Student: The target is an HTH domain-containing protein from Gammaproteobacteria.

Target sequence: MANPPARIPTEIREIADAISGGKVKNAKMEWKDDGSMIFSADSPDGTARITMQKHEFAGIRREERIDISKPKDKTERLERVKILRQQGKTQTEISHYTMTSQKTVSNDIRELKEQGLLDE

Starting minibinder: SIHIDIDAVPKDEDELDRLLKRIASDNDDDDTITITINADVVRLLKPDGGGDDDSIPDFIVWVIQKVIELIPEFGKKHKKVFIYFYDSDDIASQ

The two are predicted to dock like this:
Amino acid sequence: MANPPARIPTEIREIADAISGGKVKNAKMEWKDDGSMIFSADSPDGTARITMQKHEFAGIRREERIDISKPKDKTERLERVKILRQQGKTQTEISHYTMTSQKTVSNDIRELKEQGLLDE
Amino acid sequence: SIHIDIDAVPKDEDELDRLLKRIASDNDDDDTITITINADVVRLLKPDGGGDDDSIPDFIVWVIQKVIELIPEFGKKHKKVFIYFYDSDDIASQ
């Protein structure tokens, strides 16, 4: 059983504690021009990724959390790539949601098309 | 984008503030600013003085808060700001 994903810290102090204690790796924070903030980090063993997007405006607080596990094998990866592509996700988004390089995602999409599993 | 590595802990909050304001001023024309912090280096740095038990998390909070304060000073509403705390095993091996 893979290690459980790291819990998303909800405040800056919790993020700092997780980074300082090695509870997450490759933590990234992005502030967008619409006022939203995205936090992303990987579990220490590289098998899980968590992403949280937070947007506050006009007295409304909106938060989204996405927990991602690394695909166990090529079969699981191809199935996830197919589903995400059918949902209209870009290759960059698929790379993020599969924890897989964009080059591998591009190759996966080509393979799925050759197999008749994607029309685009 | 512009990558800025932090390789030393500023001695106080005013020094960090001046550093980040200089970076923001030097990059006023860019749409994207990336501040890259080697998490392994930060974990090895311990500022001298009174915040010993939580000095590393306090420093990280401090950096994040200062970056947030600088977003309005970039002069463009559409600038994107990233902070990336990346891990490097090579530094820890020293």
């Amino acid at each position: 059983m893979a290690n459980p994903p790291a819990r998303i810290p909800t405040e800056i102090r919790e993020i700092a504690d997780a980074i300082s204690g090695g509870k997450v790796k490759n933590a990234k924070m992005e502030w967008k021009d619409d006022g939203s903030m995205i936090f992303s980090a990987d579990s220490p063993d590289g098998t899980a990724r968590i992403t949280m997007q937070k947007h506050e405006f006009a007295g409304i607080r909106r938060e989204e959390r996405i927990d991602i596990s690394k695909p166990k094998d090529k079969t699981e990866r191809l199935e996830r790539v197919k589903i995400l592509r059918q949902q209209g996700k870009t290759q960059t988004e698929i790379s993020h949601y599969t924890m897989t390089s964009q080059k591998t995602v591009s190759n996966d999409i080509r393979e799925l098309k050759e197999q008749g599993l994607l029309d685009e | 984008s512009i990558h800025i590595d932090i390789d030393a802990v500023p001695k106080d909050e005013d020094e960090l503030d001046r550093l980040l304001k200089r970076i923001a001023s030097d990059n006023d024309d860019d749409d994207t600013i990336t501040i890259t912090i080697n998490a392994d280096v930060v974990r090895l740095l311990k500022p001298d003085g009174g915040g010993d038990d939580d000095s590393i998390p306090d420093f990280i909070v401090w950096v994040i808060q200062k970056v947030i304060e600088l977003i309005p000073e970039f002069g463009k509403k559409h600038k994107k700001v990233f902070i990336y705390f990346y891990d490097s095993d090579d530094i820890a091996s020293q």

Every structure here is computed, and each judgment about binding is inferred from those structures rather than measured.

What does D87→W do to the binder?

Tutor: It makes binding far less likely, by the model. The binder's D87, in a loop, rests against target K25 and hydrogen bonds to the backbone of target N26. With tryptophan, the binder cannot be placed reliably. A bulky ring is probably a poor substitute for a small polar group that meets the backbone. The starting sequence remains the working design.

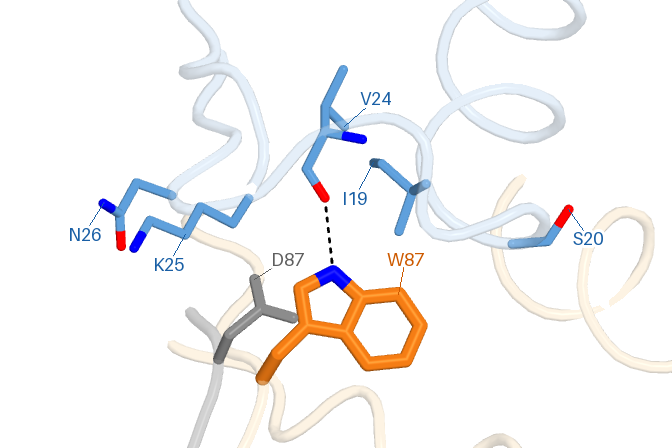
D87→W near target K25 and N26, with the old side chain in gray, the new one in orange and target residues in blue. Here and below, any dashes link polar atoms that lie close in one sampled model; the description keeps to bonds found in a majority of the models.

Student: What about F82→I?

Tutor: Predicted affinity is higher. Position 82, on the binder's second strand, lies against target K28 and E30 with either side chain. What changes is the nearby binder K80, which gains a salt bridge to target E30 and contact with target K32. Isoleucine is β-branched and suits strands, so it may steady this stretch. F82→I enters the working design.

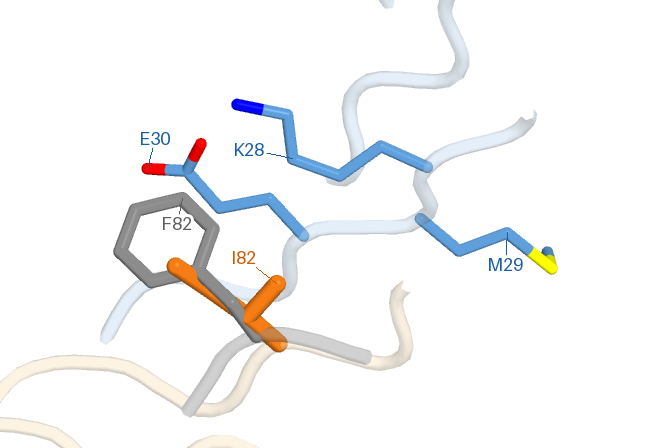
F82→I beside target K28, M29 and E30.

Student: How does I60→W/I82→L/I83→F fare?

Tutor: It is a much poorer predicted binder and is discarded. In the working design, I60 of the fourth helix touches target A16 and I19, and I82 touches target K28 and E30. Binder I83 pairs its backbone with target M29 and leans on target W31. The variant has no dependable docking arrangement. The new aromatic rings may crowd the interface, but this step cannot separate the mutations.

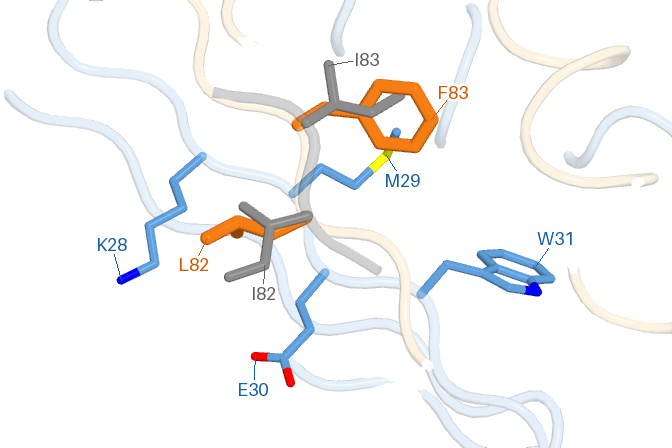
I82→L/I83→F with target K28, M29, E30 and W31.

Student: And I91→D?

Tutor: That is predicted to be about neutral. Neither residue at this binder loop position keeps a lasting contact with the target. Elsewhere, a salt bridge forms between binder D54 and target R13, while the one between binder D89 and target K25 disappears, which may be an even exchange. The working design keeps I91.

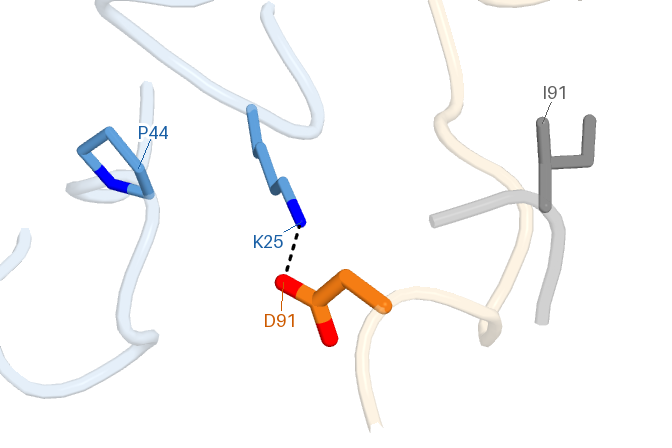
I91→D with target K25 and P44, the old binder overlaid on the new pose.

Student: What happens with F85→L?

Tutor: Predicted affinity is far lower. F85, on the binder's second strand, sits against target I19 and shares a backbone hydrogen bond with target A27. With leucine, the model cannot settle on a complex. Leucine is also hydrophobic and offers the same backbone groups, so the size and flat shape of the ring probably matter. F85 stays.

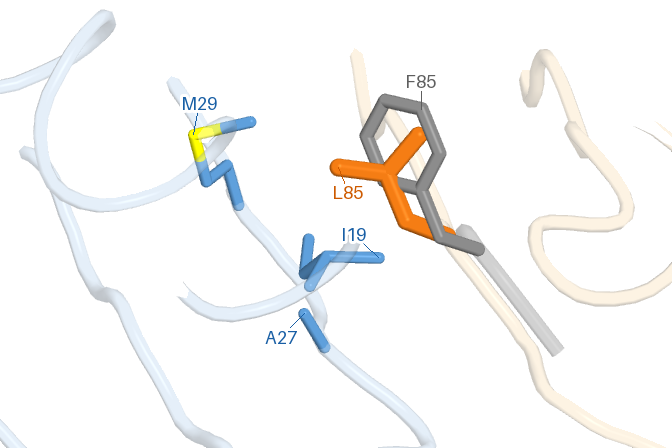
F85→L among target I19, A27 and M29.

Student: What comes of P57→Y/I60→L/K79→D?

Tutor: The combination is predicted to be strongly deleterious, and it is dropped. The binder shifts: its position 57 moves from target S20 to R13, and its L60 only grazes target I8 and A16, where isoleucine sat against A16 and I19. Binder D79 keeps the backbone bond to target D33 but brings negative charges together. Binder V42 and F85 find new contacts, while its R43, I56 and V61 lose theirs with target I19, S20 and I12, respectively. Both the displacement and the repulsion could contribute.

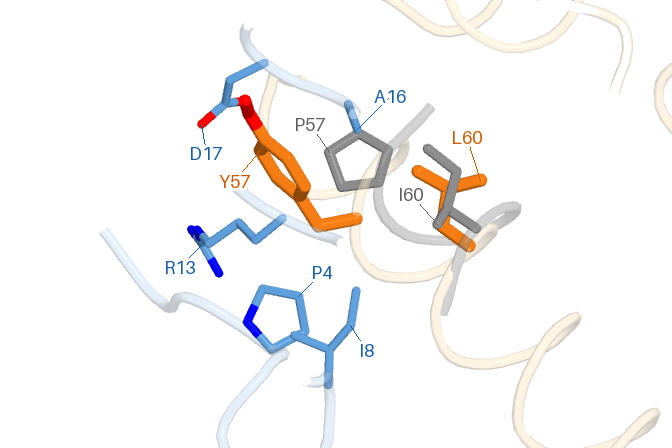
P57→Y/I60→L with target I8, R13, A16 and D17, the old binder overlaid on the new pose.

Student: How about I64→Y/P72→Y/Y84→K?

Tutor: By the model, this variant is much less likely to bind. The binder's helical I64 nestles among target I12, M29 and W31, its Y84 hydrogen bonds to target N26, and its P72 has no regular partner. After the mutations, the placement is uncertain. Tyrosine may be too large and polar for the hydrophobic site around position 64, though either other mutation could be responsible. None is kept.

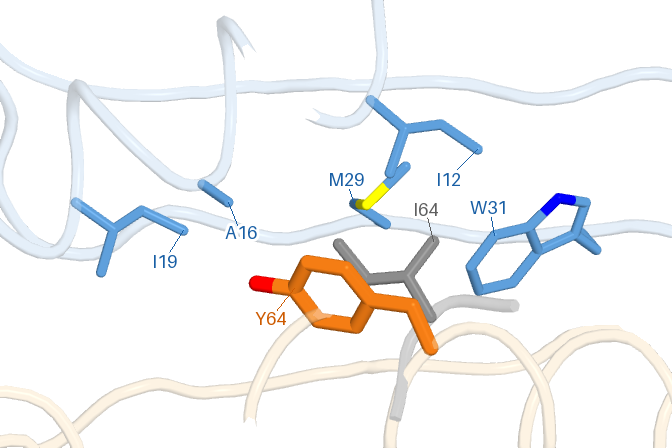
I64→Y near target I12, M29 and W31, the variant overlaid on the earlier design's pose.

Student: What does K79→M/I83→P give?

Tutor: A far poorer predicted binder, so the working design stands. Binder position 79 loses its backbone bond to target D33. P83 retains a backbone bond to target M29 and touches both M29 and W31, but binder V81 loses its backbone bond to W31, and binder K80 leaves target K32. Proline lacks an amide hydrogen and restricts the backbone, so it plausibly disturbs the strand pairing, although its effect is not isolated here.

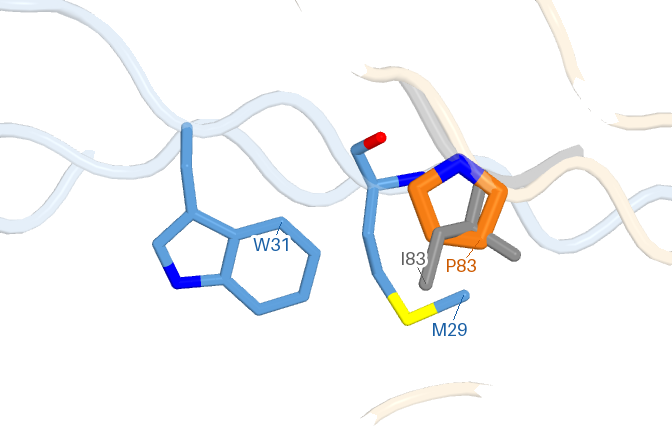
I83→P beside target M29 and W31.

Student: And K80→T/F85→L?

Tutor: Predicted affinity falls steeply, and the pair is rejected. The binder gives up the lysine that meets target E30 and K32 and the ring that meets target I19, and no trustworthy complex emerges. F85→L has that effect alone, so this step says little about K80→T.

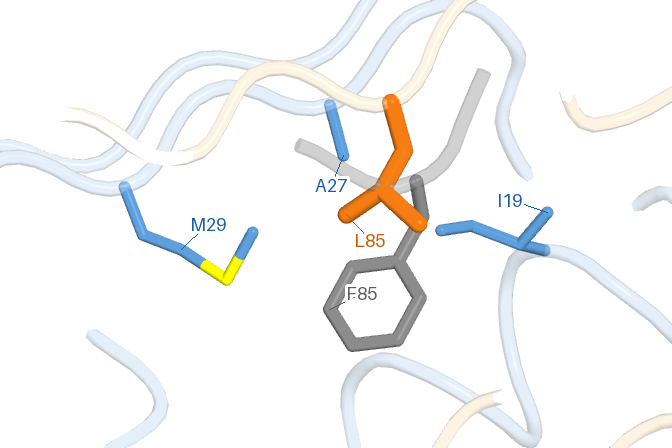
F85→L with target I19, A27 and M29.

Student: What is the result of I60→L/I68→F/F85→Y?

Tutor: It is predicted to be highly deleterious and is not adopted. In the working design, I60 touches target A16 and I19, I68 touches target W31, and F85 also touches I19. The variant has no well-defined position on the target. These substitutions look conservative, yet altered branching, extra bulk or an added hydroxyl could each spoil a close fit.

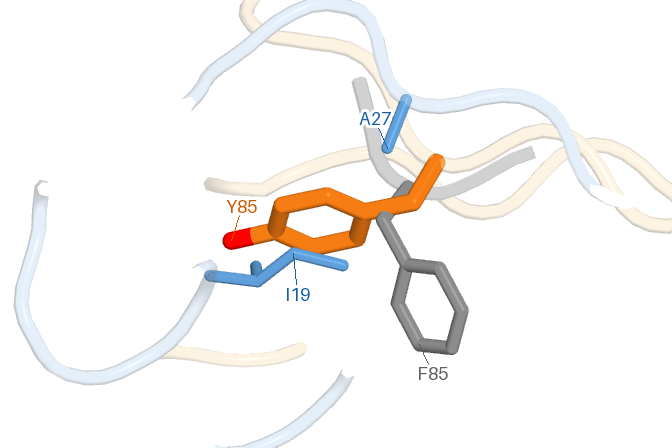
F85→Y next to target I19 and A27.

Student: What about F85→M/D87→Q?

Tutor: Binding becomes far less likely in the model, and neither mutation is retained. Binder F85 meets target I19 and A27, and binder D87 meets target K25 and N26, but their replacements leave the docking unresolved. Methionine lacks the ring, and glutamine is longer than aspartate and uncharged. Earlier single mutations show both positions to be sensitive, so either could explain it.

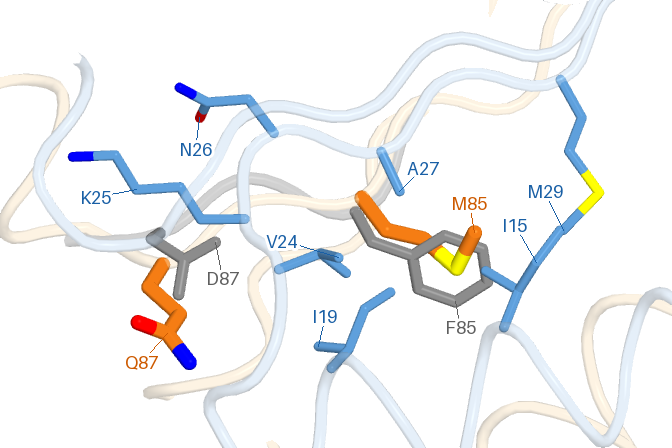
F85→M/D87→Q with target I19, K25, N26 and A27.

Student: How does P57→S/V81→T/I83→L turn out?

Tutor: It is a better predicted binder. Where the binder's P57 rests on target S20, serine hydrogen bonds to target R13 and D17, including the D17 backbone. Binder T81 keeps the backbone bond to target W31 and now also nestles against that residue. Binder L83 preserves the backbone bond to target M29 and the contact with W31, and adds packing against M29. A small hydroxyl group seems to suit the charged patch on the target helix, and the strand may fit more closely, but no single mutation can take the credit. All three join the working design.

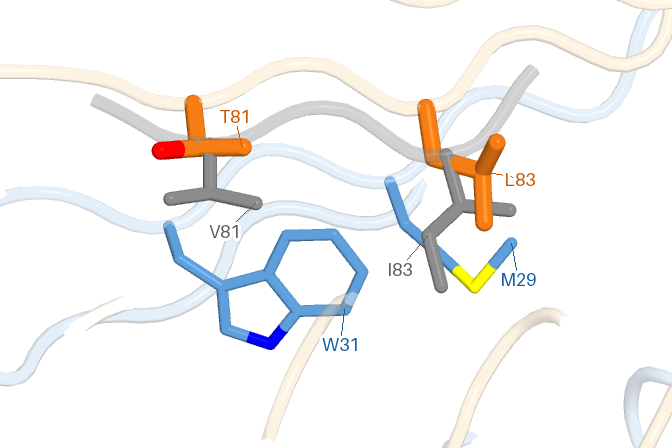
V81→T/I83→L beside target M29 and W31.

Student: What follows from S25→K/D53→I/D87→V?

Tutor: Predicted affinity is lower, so these are left out. Binder position 25 has no persistent target contact either way. The binder's loop residue D53 makes a backbone hydrogen bond to target S20, which isoleucine merely brushes. Binder V87 loses the contact with target K25 and the hydrogen bonds to N26, and just skims target I19. Binder R43, L83 and Y84 lose contacts too. The missing polar anchors in the loops are a likely cause.

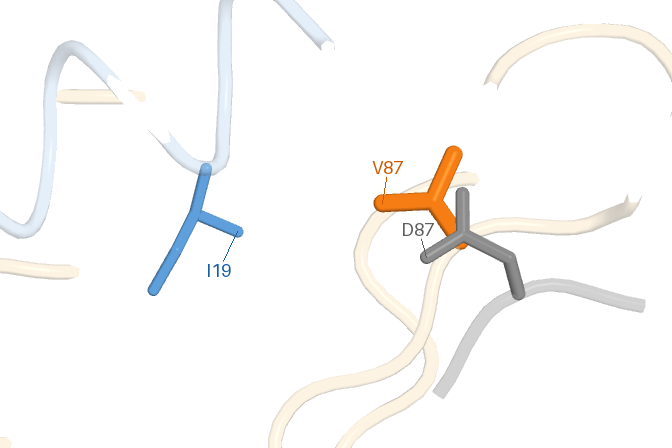
D87→V with target I19, the old binder overlaid on the new pose.

Student: And P10→I/K80→T?

Tutor: This pair is predicted to be beneficial and is carried forward. Position 10, in the binder's first helix, has no sustained contact with the target before or after. Binder T80 still touches target E30, but lacks the lysine's salt bridge to it and the contact with target K32. The contacts do not explain the gain. Threonine may favor the strand, or isoleucine may help the binder's own fold.

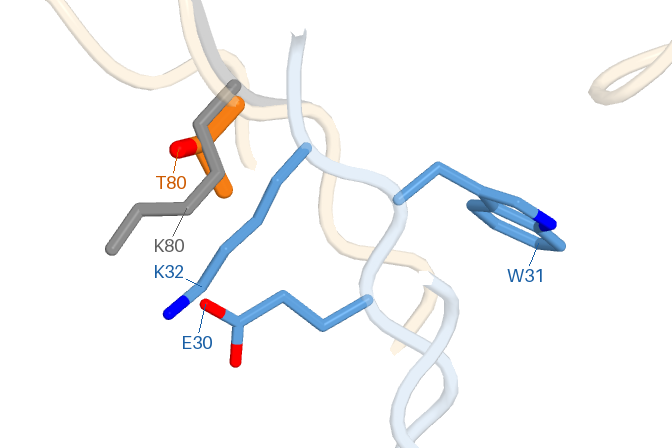
K80→T alongside target E30, W31 and K32.

Student: What does D58→W/I68→F do?

Tutor: It yields a much poorer predicted binder and is set aside. D58, on the binder's fourth helix, forms a salt bridge with target R13. The variant docks differently, with its W58 against target P4 and P5, although its F68 touches target W31 as isoleucine does. The salt bridge may help orient the helix, but the added bulk at 68 could also matter.

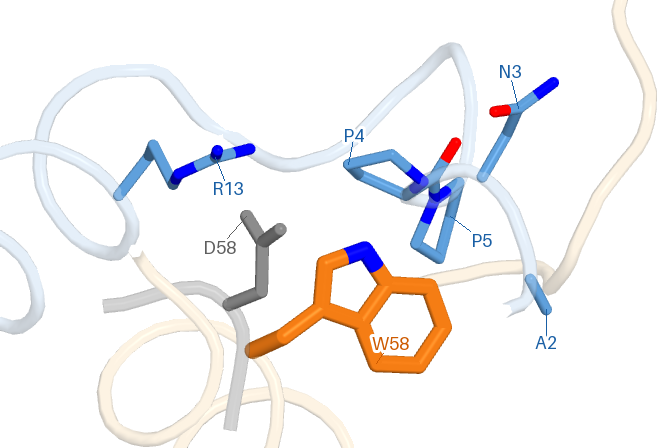
D58→W with target P4, P5 and R13.

Student: How about R43→K/D87→V?

Tutor: The model makes it less likely to bind, so the working design is unchanged. R43, on the binder's third helix, hydrogen bonds to the backbone of target I19 and V24. Lysine keeps the charge but holds no steady contact, perhaps because it lacks arginine's reach and its broad hydrogen-bonding head. Binder V87 hardly reaches target K25 and N26 and loses the aspartate's hydrogen bonds. Either loss could lower predicted affinity.

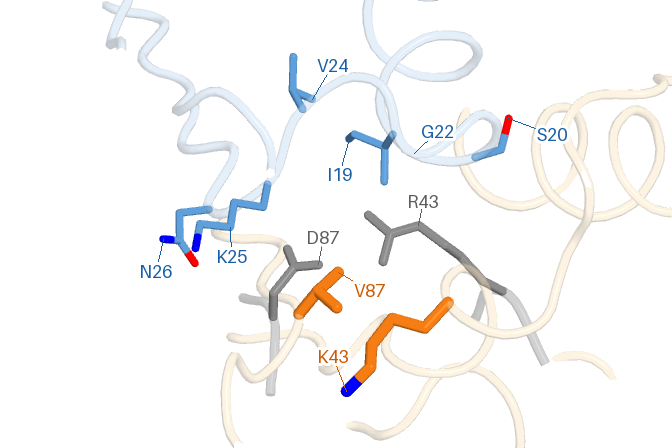
R43→K/D87→V near target I19, V24, K25 and N26.

Student: Which design is best overall?

Tutor: The one carrying P10→I/P57→S/K80→T/V81→T/F82→I/I83→L. It is a far better predicted binder than the start, and its interface is modelled with confidence.

Its sequence: SIHIDIDAVIKDEDELDRLLKRIASDNDDDDTITITINADVVRLLKPDGGGDDDSISDFIVWVIQKVIELIPEFGKKHKTTILYFYDSDDIASQ

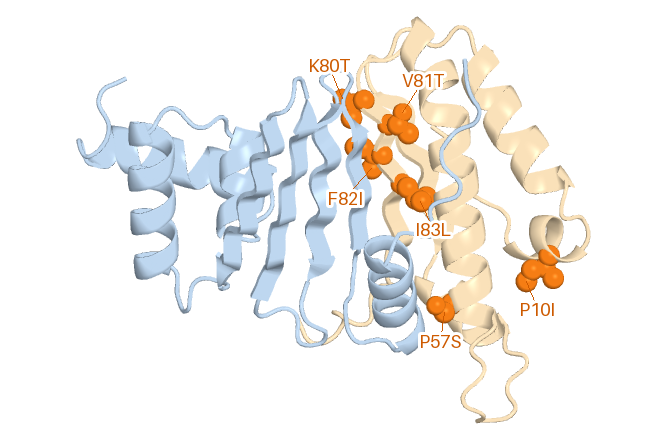
The whole final complex, with the target in pale blue, the binder in pale orange and side chains that differ from the start as orange spheres.

Student: So what does this target want from a binder?

Tutor: The predictions favor a strand that pairs with the target's backbone at A27, M29 and W31, through binder positions 85, 83 and 81. They favor phenylalanine at 85 against target I19, an aliphatic residue such as leucine at 83, and β-branched residues from 80 to 82, though among those three only isoleucine at 82 is shown to help on its own.

Beside the strand, they favor a helix whose aliphatic residues, binder I60, V61, I64, V67, I68 and I71, cover target I12, A16, I19, M29 and W31. Polar groups complete the interface: binder S57 and D58 face the charged patch at target R13 and D17, while binder R43 and D87 reach the target backbone at I19, V24 and N26.

The predictions argue most directly against replacing the binder's F85 or D87. They also disfavor proline in the pairing strand, aromatic residues at binder positions 57, 58, 60, 64 and 68, and a negative charge beside target D33, but those warnings are less certain because they come from steps with several mutations.